The target is a DUF6894 domain-containing protein from Nitrobacteraceae, and the sequence used here may be just one domain of it. Its site combines a helix face, the adjoining strand and a long loop, with exposed hydrophobic side chains bordered by charged ones.

Target sequence: MPKYHFEIVDGFRLEDPIGQDCSSDAQARDVAERMARQIAEDIQREDSARKVVVLDDHGGEVYKAQIDLAPEDDTPM

Starting design, a 91-residue minibinder: MAEIKRNFRETRKYIKKKKPKKAIKHGAEAISAFWREKEDSPDMKNLDVVILYHVLLYKEMKKLVKPINKGDEKGALKALDEFFQSIKALL

Backbone model:
């Protein structure tokens, strides 16, 4: 099965050094979209700089899912 | 667990030294160490659990980064202790 690495980028980078077996690029896209959606539910903002990036096992980028966060909420979280 | 603890010690060190980029780097490395510790866990075969772990660890990292970037040492150290407890609970 292909292995995919799910990194979160938000001014810092959270790497996924082991990765996850997914059956296809489509399944990996679904994982990334679900991650991005759950993150966005707590933070509402439109910002293309925040994203979940899917890499194949060779470091090739196969997908990006945007994280839409609210920019006006500056209450300490 | 040794790698996770080492990165938490480094994060604490750089919070106290007022070096936010290095503190954030080691906080992120602690998450990488979490994944290495989890590599053989049956949790890794359940995509819903994997997604949950990514989301929870991102939230803890975000709670840590905010006080670090503000120079709020007490807030950052509190967030770091909570982050460590959250990682232990997921292991």
């Amino acid at each position: 099965m292909p292995k995919y690495h799910f990194e979160i980028v938000d001014g810092f980078r959270l790497e996924d050094p082991i990765g996850q077996d997914c059956s296809s690029d489509a399944q990996a896209r679904d994982v990334a979209e679900r991650m991005a959606r759950q993150i966005a539910e707590d933070i509402q903002r439109e910002d293309s700089a925040r994203k979940v990036v899917v890499l194949d096992d060779h470091g090739g980028e196969v997908y990006k899912a945007q994280i839409d966060l609210a920019p006006e909420d500056d209450t300490p979280m | 667990m040794a790698e996770i603890k080492r990165n938490f010690r480094e994060t604490r060190k750089y919070i106290k030294k007022k070096k936010p980029k290095k503190a954030i780097k080691h906080g992120a490395e602690a998450i990488s160490a979490f994944w290495r510790e989890k590599e053989d866990s049956p949790d890794m075969k359940n995509l819903d659990v994997v997604i949950l772990y990514h989301v929870l660890l991102y939230k803890e990292m975000k709670k840590l980064v905010k006080p670090i970037n503000k120079g709020d040492e007490k807030g950052a150290l509190k967030a770091l202790d909570e982050f460590f407890q959250s990682i232990k609970a997921l292991l």

The binder's second helix lies along the target's loop, around P17 and I18. Its third helix follows the target's helix from Q27 to D42 and reaches across to F12 and L14. All structures here, and every gain, loss or tie in affinity, come from computation rather than measurement.

We begin with V55E, in the third helix, where valine rests against the target's Q38 and I39. Predicted affinity increases, and this mutant becomes the running best. Glutamate hydrogen-bonds to Q38, while the binder's Y58 gains a hydrogen bond to the target's R50. A longer, polar side chain probably suits this edge of the site.

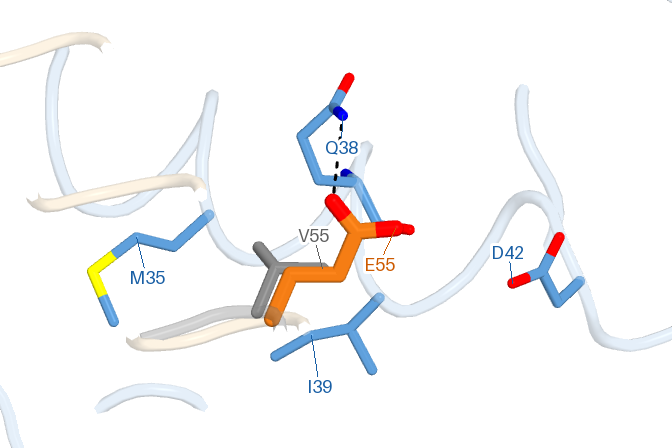
V55E beside target M35, Q38, I39 and D42, with the old side chain gray, the new one orange and target residues blue. Here and below, any dashes link polar atoms that lie close in one sampled model; the text goes by what most predictions agree on, which may be fewer bonds.

Further along that helix, M61Y replaces a methionine touching the target's F12 and L14. Predicted affinity is essentially unchanged, so methionine stays. Tyrosine reaches the same residues, and its ring apparently adds little.

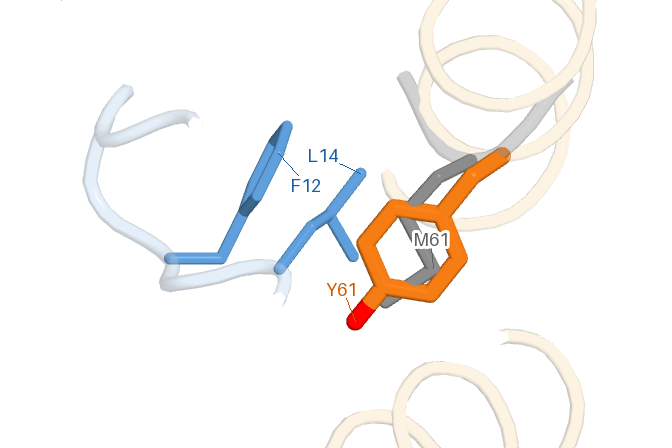
M61Y with target F12 and L14.

E55G removes the side chain that hydrogen-bonds to the target's Q38. Predicted affinity decreases sharply. Glycine only grazes Q38 and I39, and the likely cost is both the lost contact and glycine's tendency to destabilize a helix.

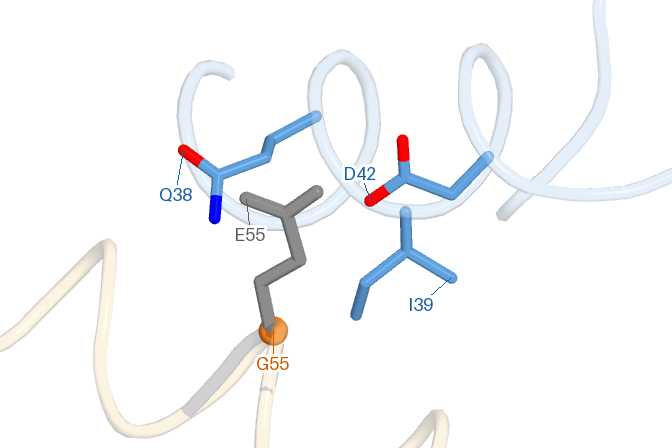
E55G with target Q38, I39 and D42.

M61H+K62H changes two neighbors in the third helix. The methionine lies on the target's F12 and L14, while the lysine touches F12 and forms a salt bridge with D10. Predicted affinity increases, and both histidines are carried forward. H61 keeps the methionine's partners, and H62 gives up the salt bridge to settle against the target's I43, which the binder's Y58 now reaches too. The binder's E55 also meets the target's D42. Better coverage around I43 may explain the gain, but neither substitution can be credited alone.

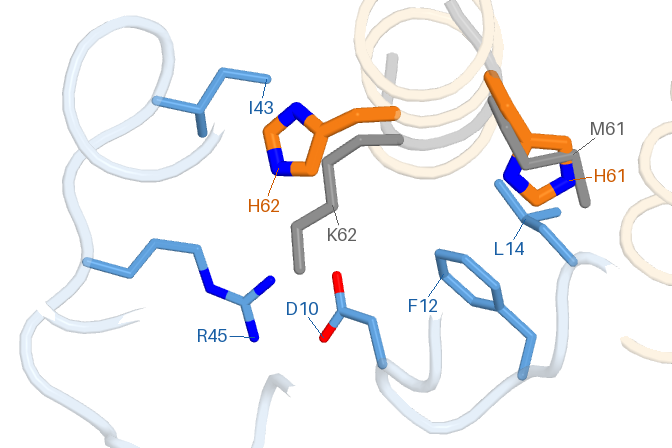
M61H+K62H with target D10, F12, L14, I43 and R45.

In the second helix, S32A alters a serine that sits against the target's P17. The result is an increase in predicted affinity, and alanine joins the running best. The contact is the same, but a methyl group plausibly suits the nonpolar proline ring better than a hydroxyl does, and alanine also favors helices.

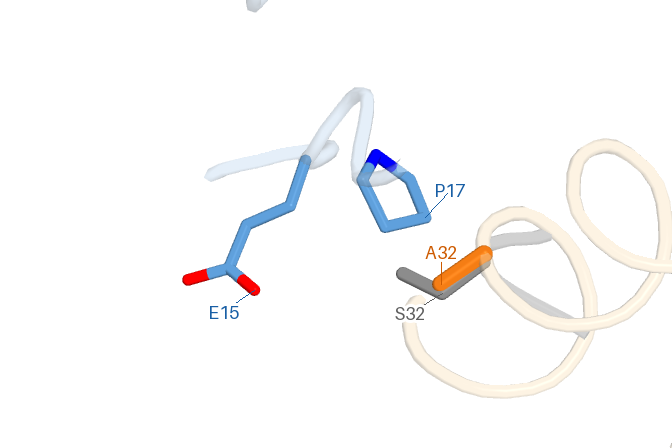
S32A with target E15 and P17.

E55Q neutralizes a glutamate that now lies against the target's Q38 and the similarly charged D42. Predicted affinity holds steady, and glutamate is retained. Glutamine keeps both contacts and hydrogen-bonds to D42, though the binder's K59 loses touch with that residue. Reach and polarity seem to matter more here than charge.

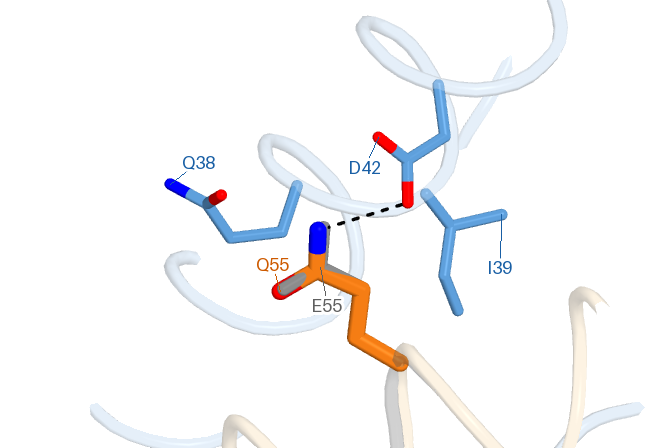
E55Q with target Q38, I39 and D42.

E39W+Y58I alters both helices. The glutamate touches the target's I18. The tyrosine nestles among the target's I8, D10, F12, L14, I39 and I43, and hydrogen-bonds to D10, R45 and R50. Predicted affinity decreases steeply. The mutant cannot be placed reliably on the target, so there are no new contacts to interpret, and this result alone cannot apportion the loss.

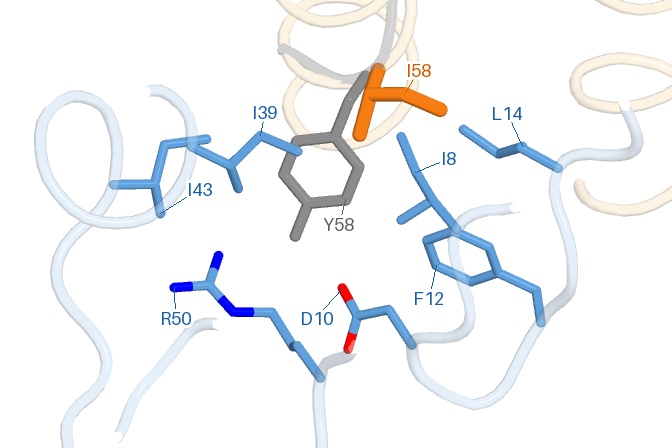
Y58I, laid onto the running best's pose, with target I8, D10, F12, L14, I39, I43 and R50.

E39M changes only the second-helix glutamate beside the target's I18. There is a large decrease in predicted affinity. Methionine still touches I18 and might seem its more natural partner, so the contacts do not explain the loss.

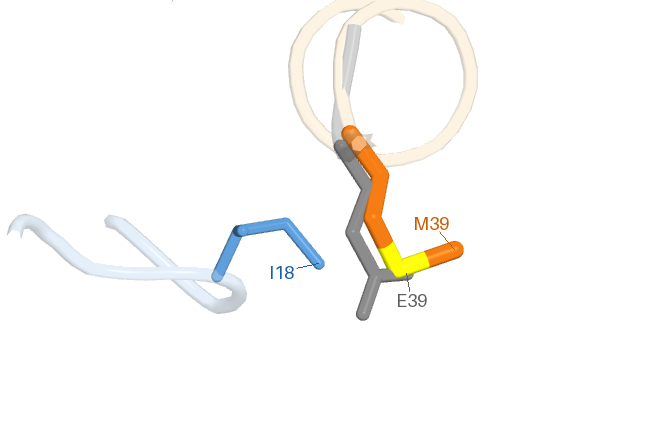
E39M with target I18.

Y58I alone replaces the tyrosine that spans the target's hydrophobic patch and hydrogen-bonds to its rim. Predicted affinity decreases greatly. Isoleucine still reaches the target's I8, L14 and I39, but loses F12, I43 and all the hydrogen bonds. It is probably too short to fill the space, and it offers nothing to the polar rim.

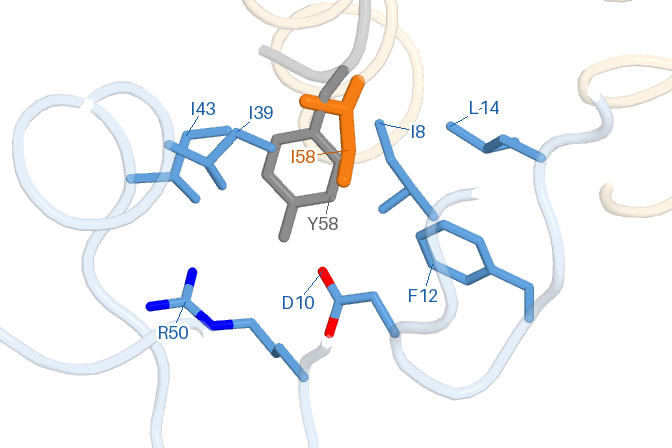
Y58I with target I8, D10, F12, L14, I39, I43 and R50.

A32I enlarges the alanine facing the target's P17. Predicted affinity decreases. Isoleucine touches the target's E15 as well as P17, but the added contact may amount to crowding, with a branched hydrophobic group pressed against an acidic loop residue.

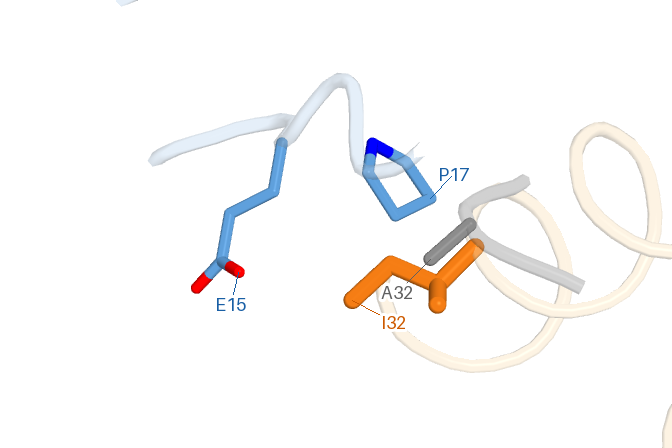
A32I with target E15 and P17.

K59N shortens a third-helix lysine that leans on the target's D42. No real change in predicted affinity follows, and lysine stays. Asparagine keeps the contact and hydrogen-bonds to D42, which suggests that a neutral polar group can stand in for the positive charge.

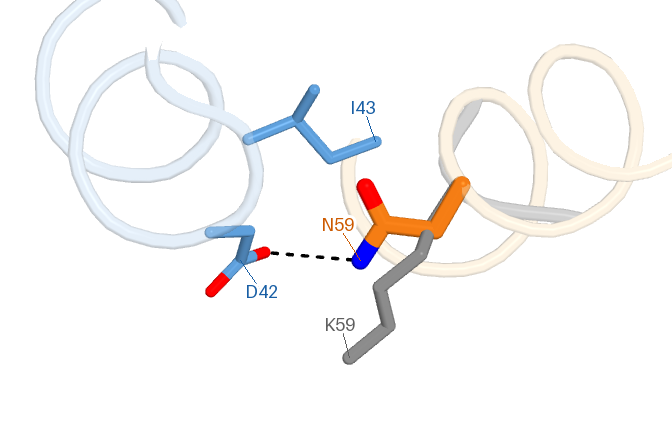
K59N with target D42 and I43.

Near the start of the third helix, L47Y replaces a leucine set against the target's Q20, Q27 and V31. This mutant shows a decrease in predicted affinity. Tyrosine keeps those partners, reaches the target's C22, and hydrogen-bonds to Q27 and the backbone of D21. The richer contacts do not account for the result, though fitting the ring or stripping water from these polar groups may cost more than it returns.

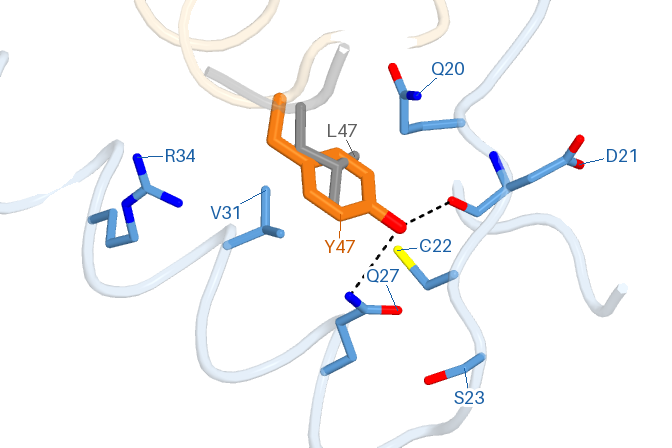
L47Y with target Q20, D21, C22, S23, Q27, V31 and R34.

Y58D puts a small acid in place of the tyrosine lying between the target's F12, L14 and I39 and its charged rim. Predicted affinity decreases heavily. Aspartate forms a salt bridge with the target's R50 and still touches I8, L14 and I39, but loses D10, F12, R45 and I43. One ion pair seems poor compensation for removing the ring and putting a charge among hydrophobic residues.

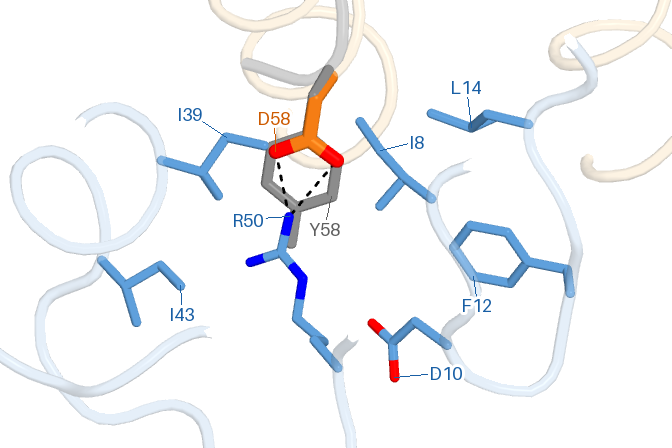
Y58D with target I8, D10, F12, L14, I39, I43 and R50.

V65I adds a methyl group to a third-helix valine touching the target's F12. Predicted affinity stays about level, so valine remains. Isoleucine finds no new partner, and the extra carbon presumably has little to cover.

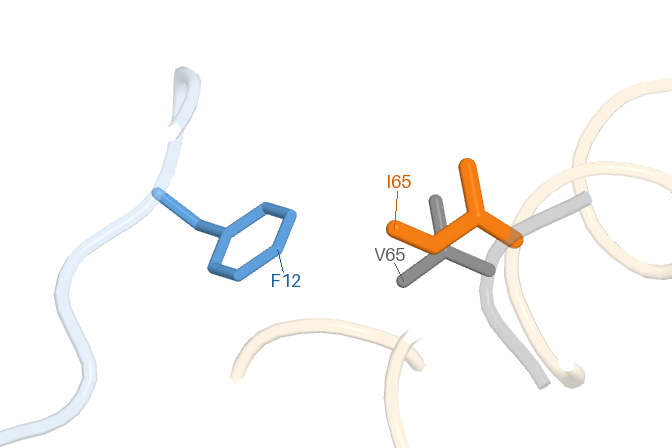
V65I with target F12.

K59I makes the side chain next to the target's D42 hydrophobic. A steep decrease in predicted affinity results. Isoleucine still touches D42, but the binder's E55, H62 and L47 lose contact with the target's D42, I43 and Q27 respectively, despite a new salt bridge from binder K66 to target E46. Unlike lysine or asparagine, isoleucine cannot offer the carboxylate a polar partner, which is the likely problem.

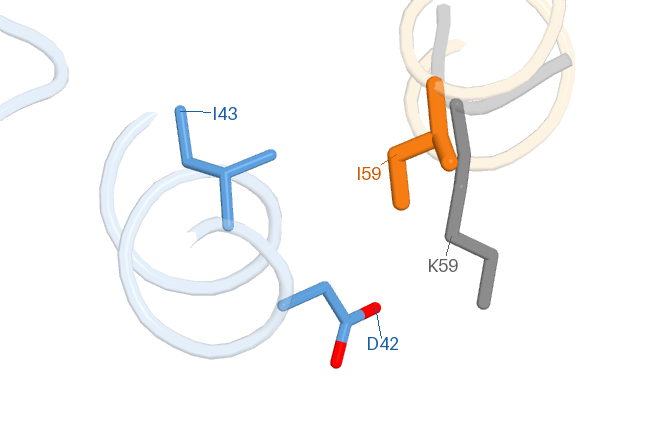
K59I with target D42 and I43.

E39W, on its own, sets a large aromatic ring where glutamate meets the target's I18. Predicted affinity decreases by a wide margin. Tryptophan keeps that contact, as methionine does, so the contacts again give no explanation. Both replacements remove a charge, and this position may need glutamate for solvation or longer-range electrostatics.

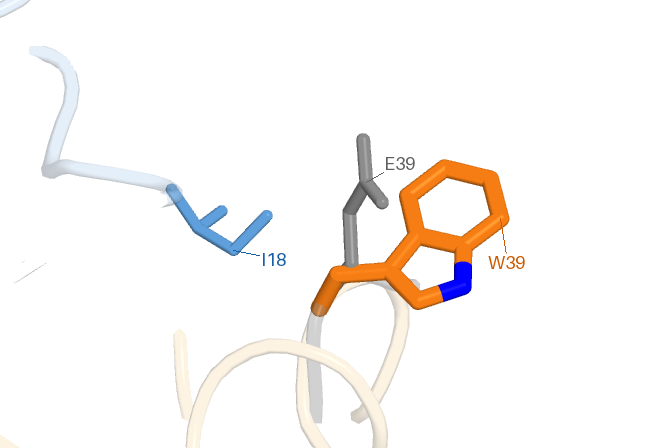
E39W with target I18.

A32V+H61I introduces branched side chains where alanine meets the target's P17 and histidine meets its F12 and L14. Predicted affinity decreases. Isoleucine keeps the histidine's partners, while valine adds the target's E15 and the binder's R36 slips off P17. The resemblance to A32I suggests crowding at the loop, but the two substitutions cannot be separated here.

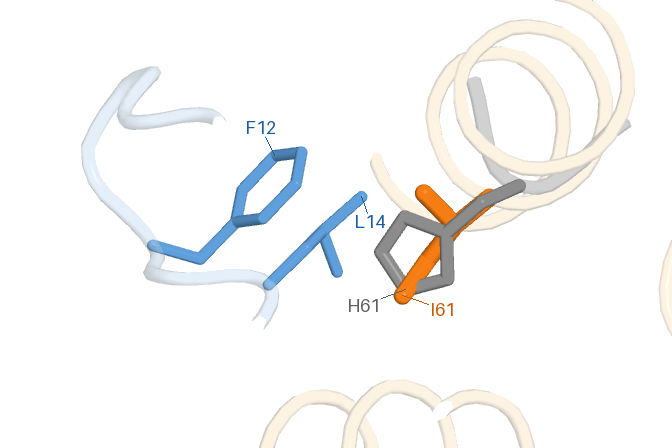
H61I with target F12 and L14.

W35M replaces the second-helix tryptophan resting on the target's P17. The decrease in predicted affinity is large. Methionine still touches P17, but a flexible chain probably cannot match the broad, flat surface that an indole presents to a proline ring.

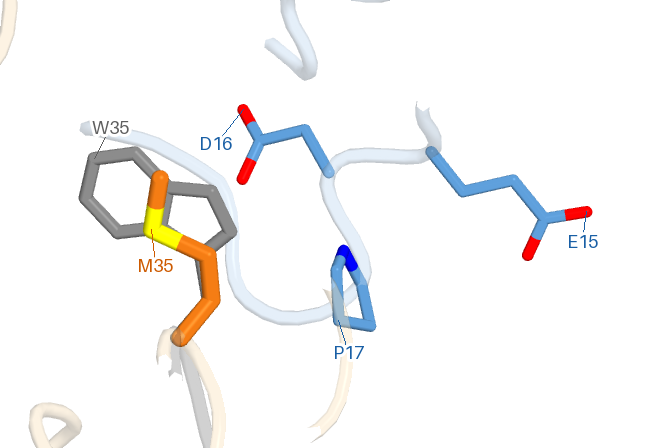
W35M with target E15, D16 and P17.

A28K+W35Y changes a second-helix alanine that only brushes the target's R13 and L14, together with the tryptophan on its P17. Predicted affinity decreases strongly. Lysine hydrogen-bonds to the backbone of R13, while tyrosine touches I18 instead of P17. The binder's R36 also leaves P17, and its I24 leaves the target's F12. Uncovering the proline is a plausible cause, although lysine may contribute too.

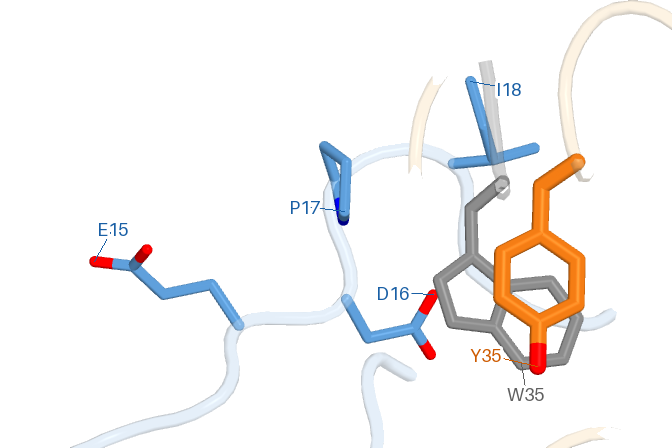
W35Y with target E15, D16, P17 and I18.

The best design overall is S32A+V55E+M61H+K62H. Its interface is modelled with confidence, and its predicted affinity is far above that of the starting design.

Final sequence: MAEIKRNFRETRKYIKKKKPKKAIKHGAEAIAAFWREKEDSPDMKNLDVVILYHELLYKEHHKLVKPINKGDEKGALKALDEFFQSIKALL

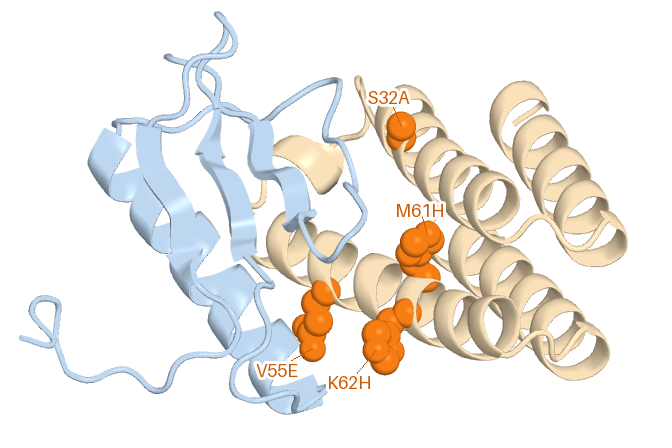
The final complex, with the target pale blue, the binder pale orange and the side chains that differ from the start as orange spheres.

The predictions favor a binder anchored by two aromatic residues. Y58 covers the target's hydrophobic patch and hydrogen-bonds to D10, R45 and R50, while W35 lies on the target's P17. Beside that proline, binder position 32 does best as alanine, and position 39 does best as glutamate, even though it faces the target's I18.

Along the target's helix, the models prefer leucine to tyrosine at binder position 47. Near the target's Q38 and D42 they favor polar side chains, with glutamate or glutamine at binder position 55 and lysine or asparagine at 59. Histidines at 61 and 62 are favored as a pair, while the contact with the target's F12 tolerates some variation at 61 and 65.

The predictions argue against shrinking either aromatic anchor, adding bulk at binder position 32, placing glycine at 55, or making 39 or 59 hydrophobic. An extra hydrogen bond or salt bridge is not enough to raise predicted affinity on this surface if the side chain otherwise seems a poor fit.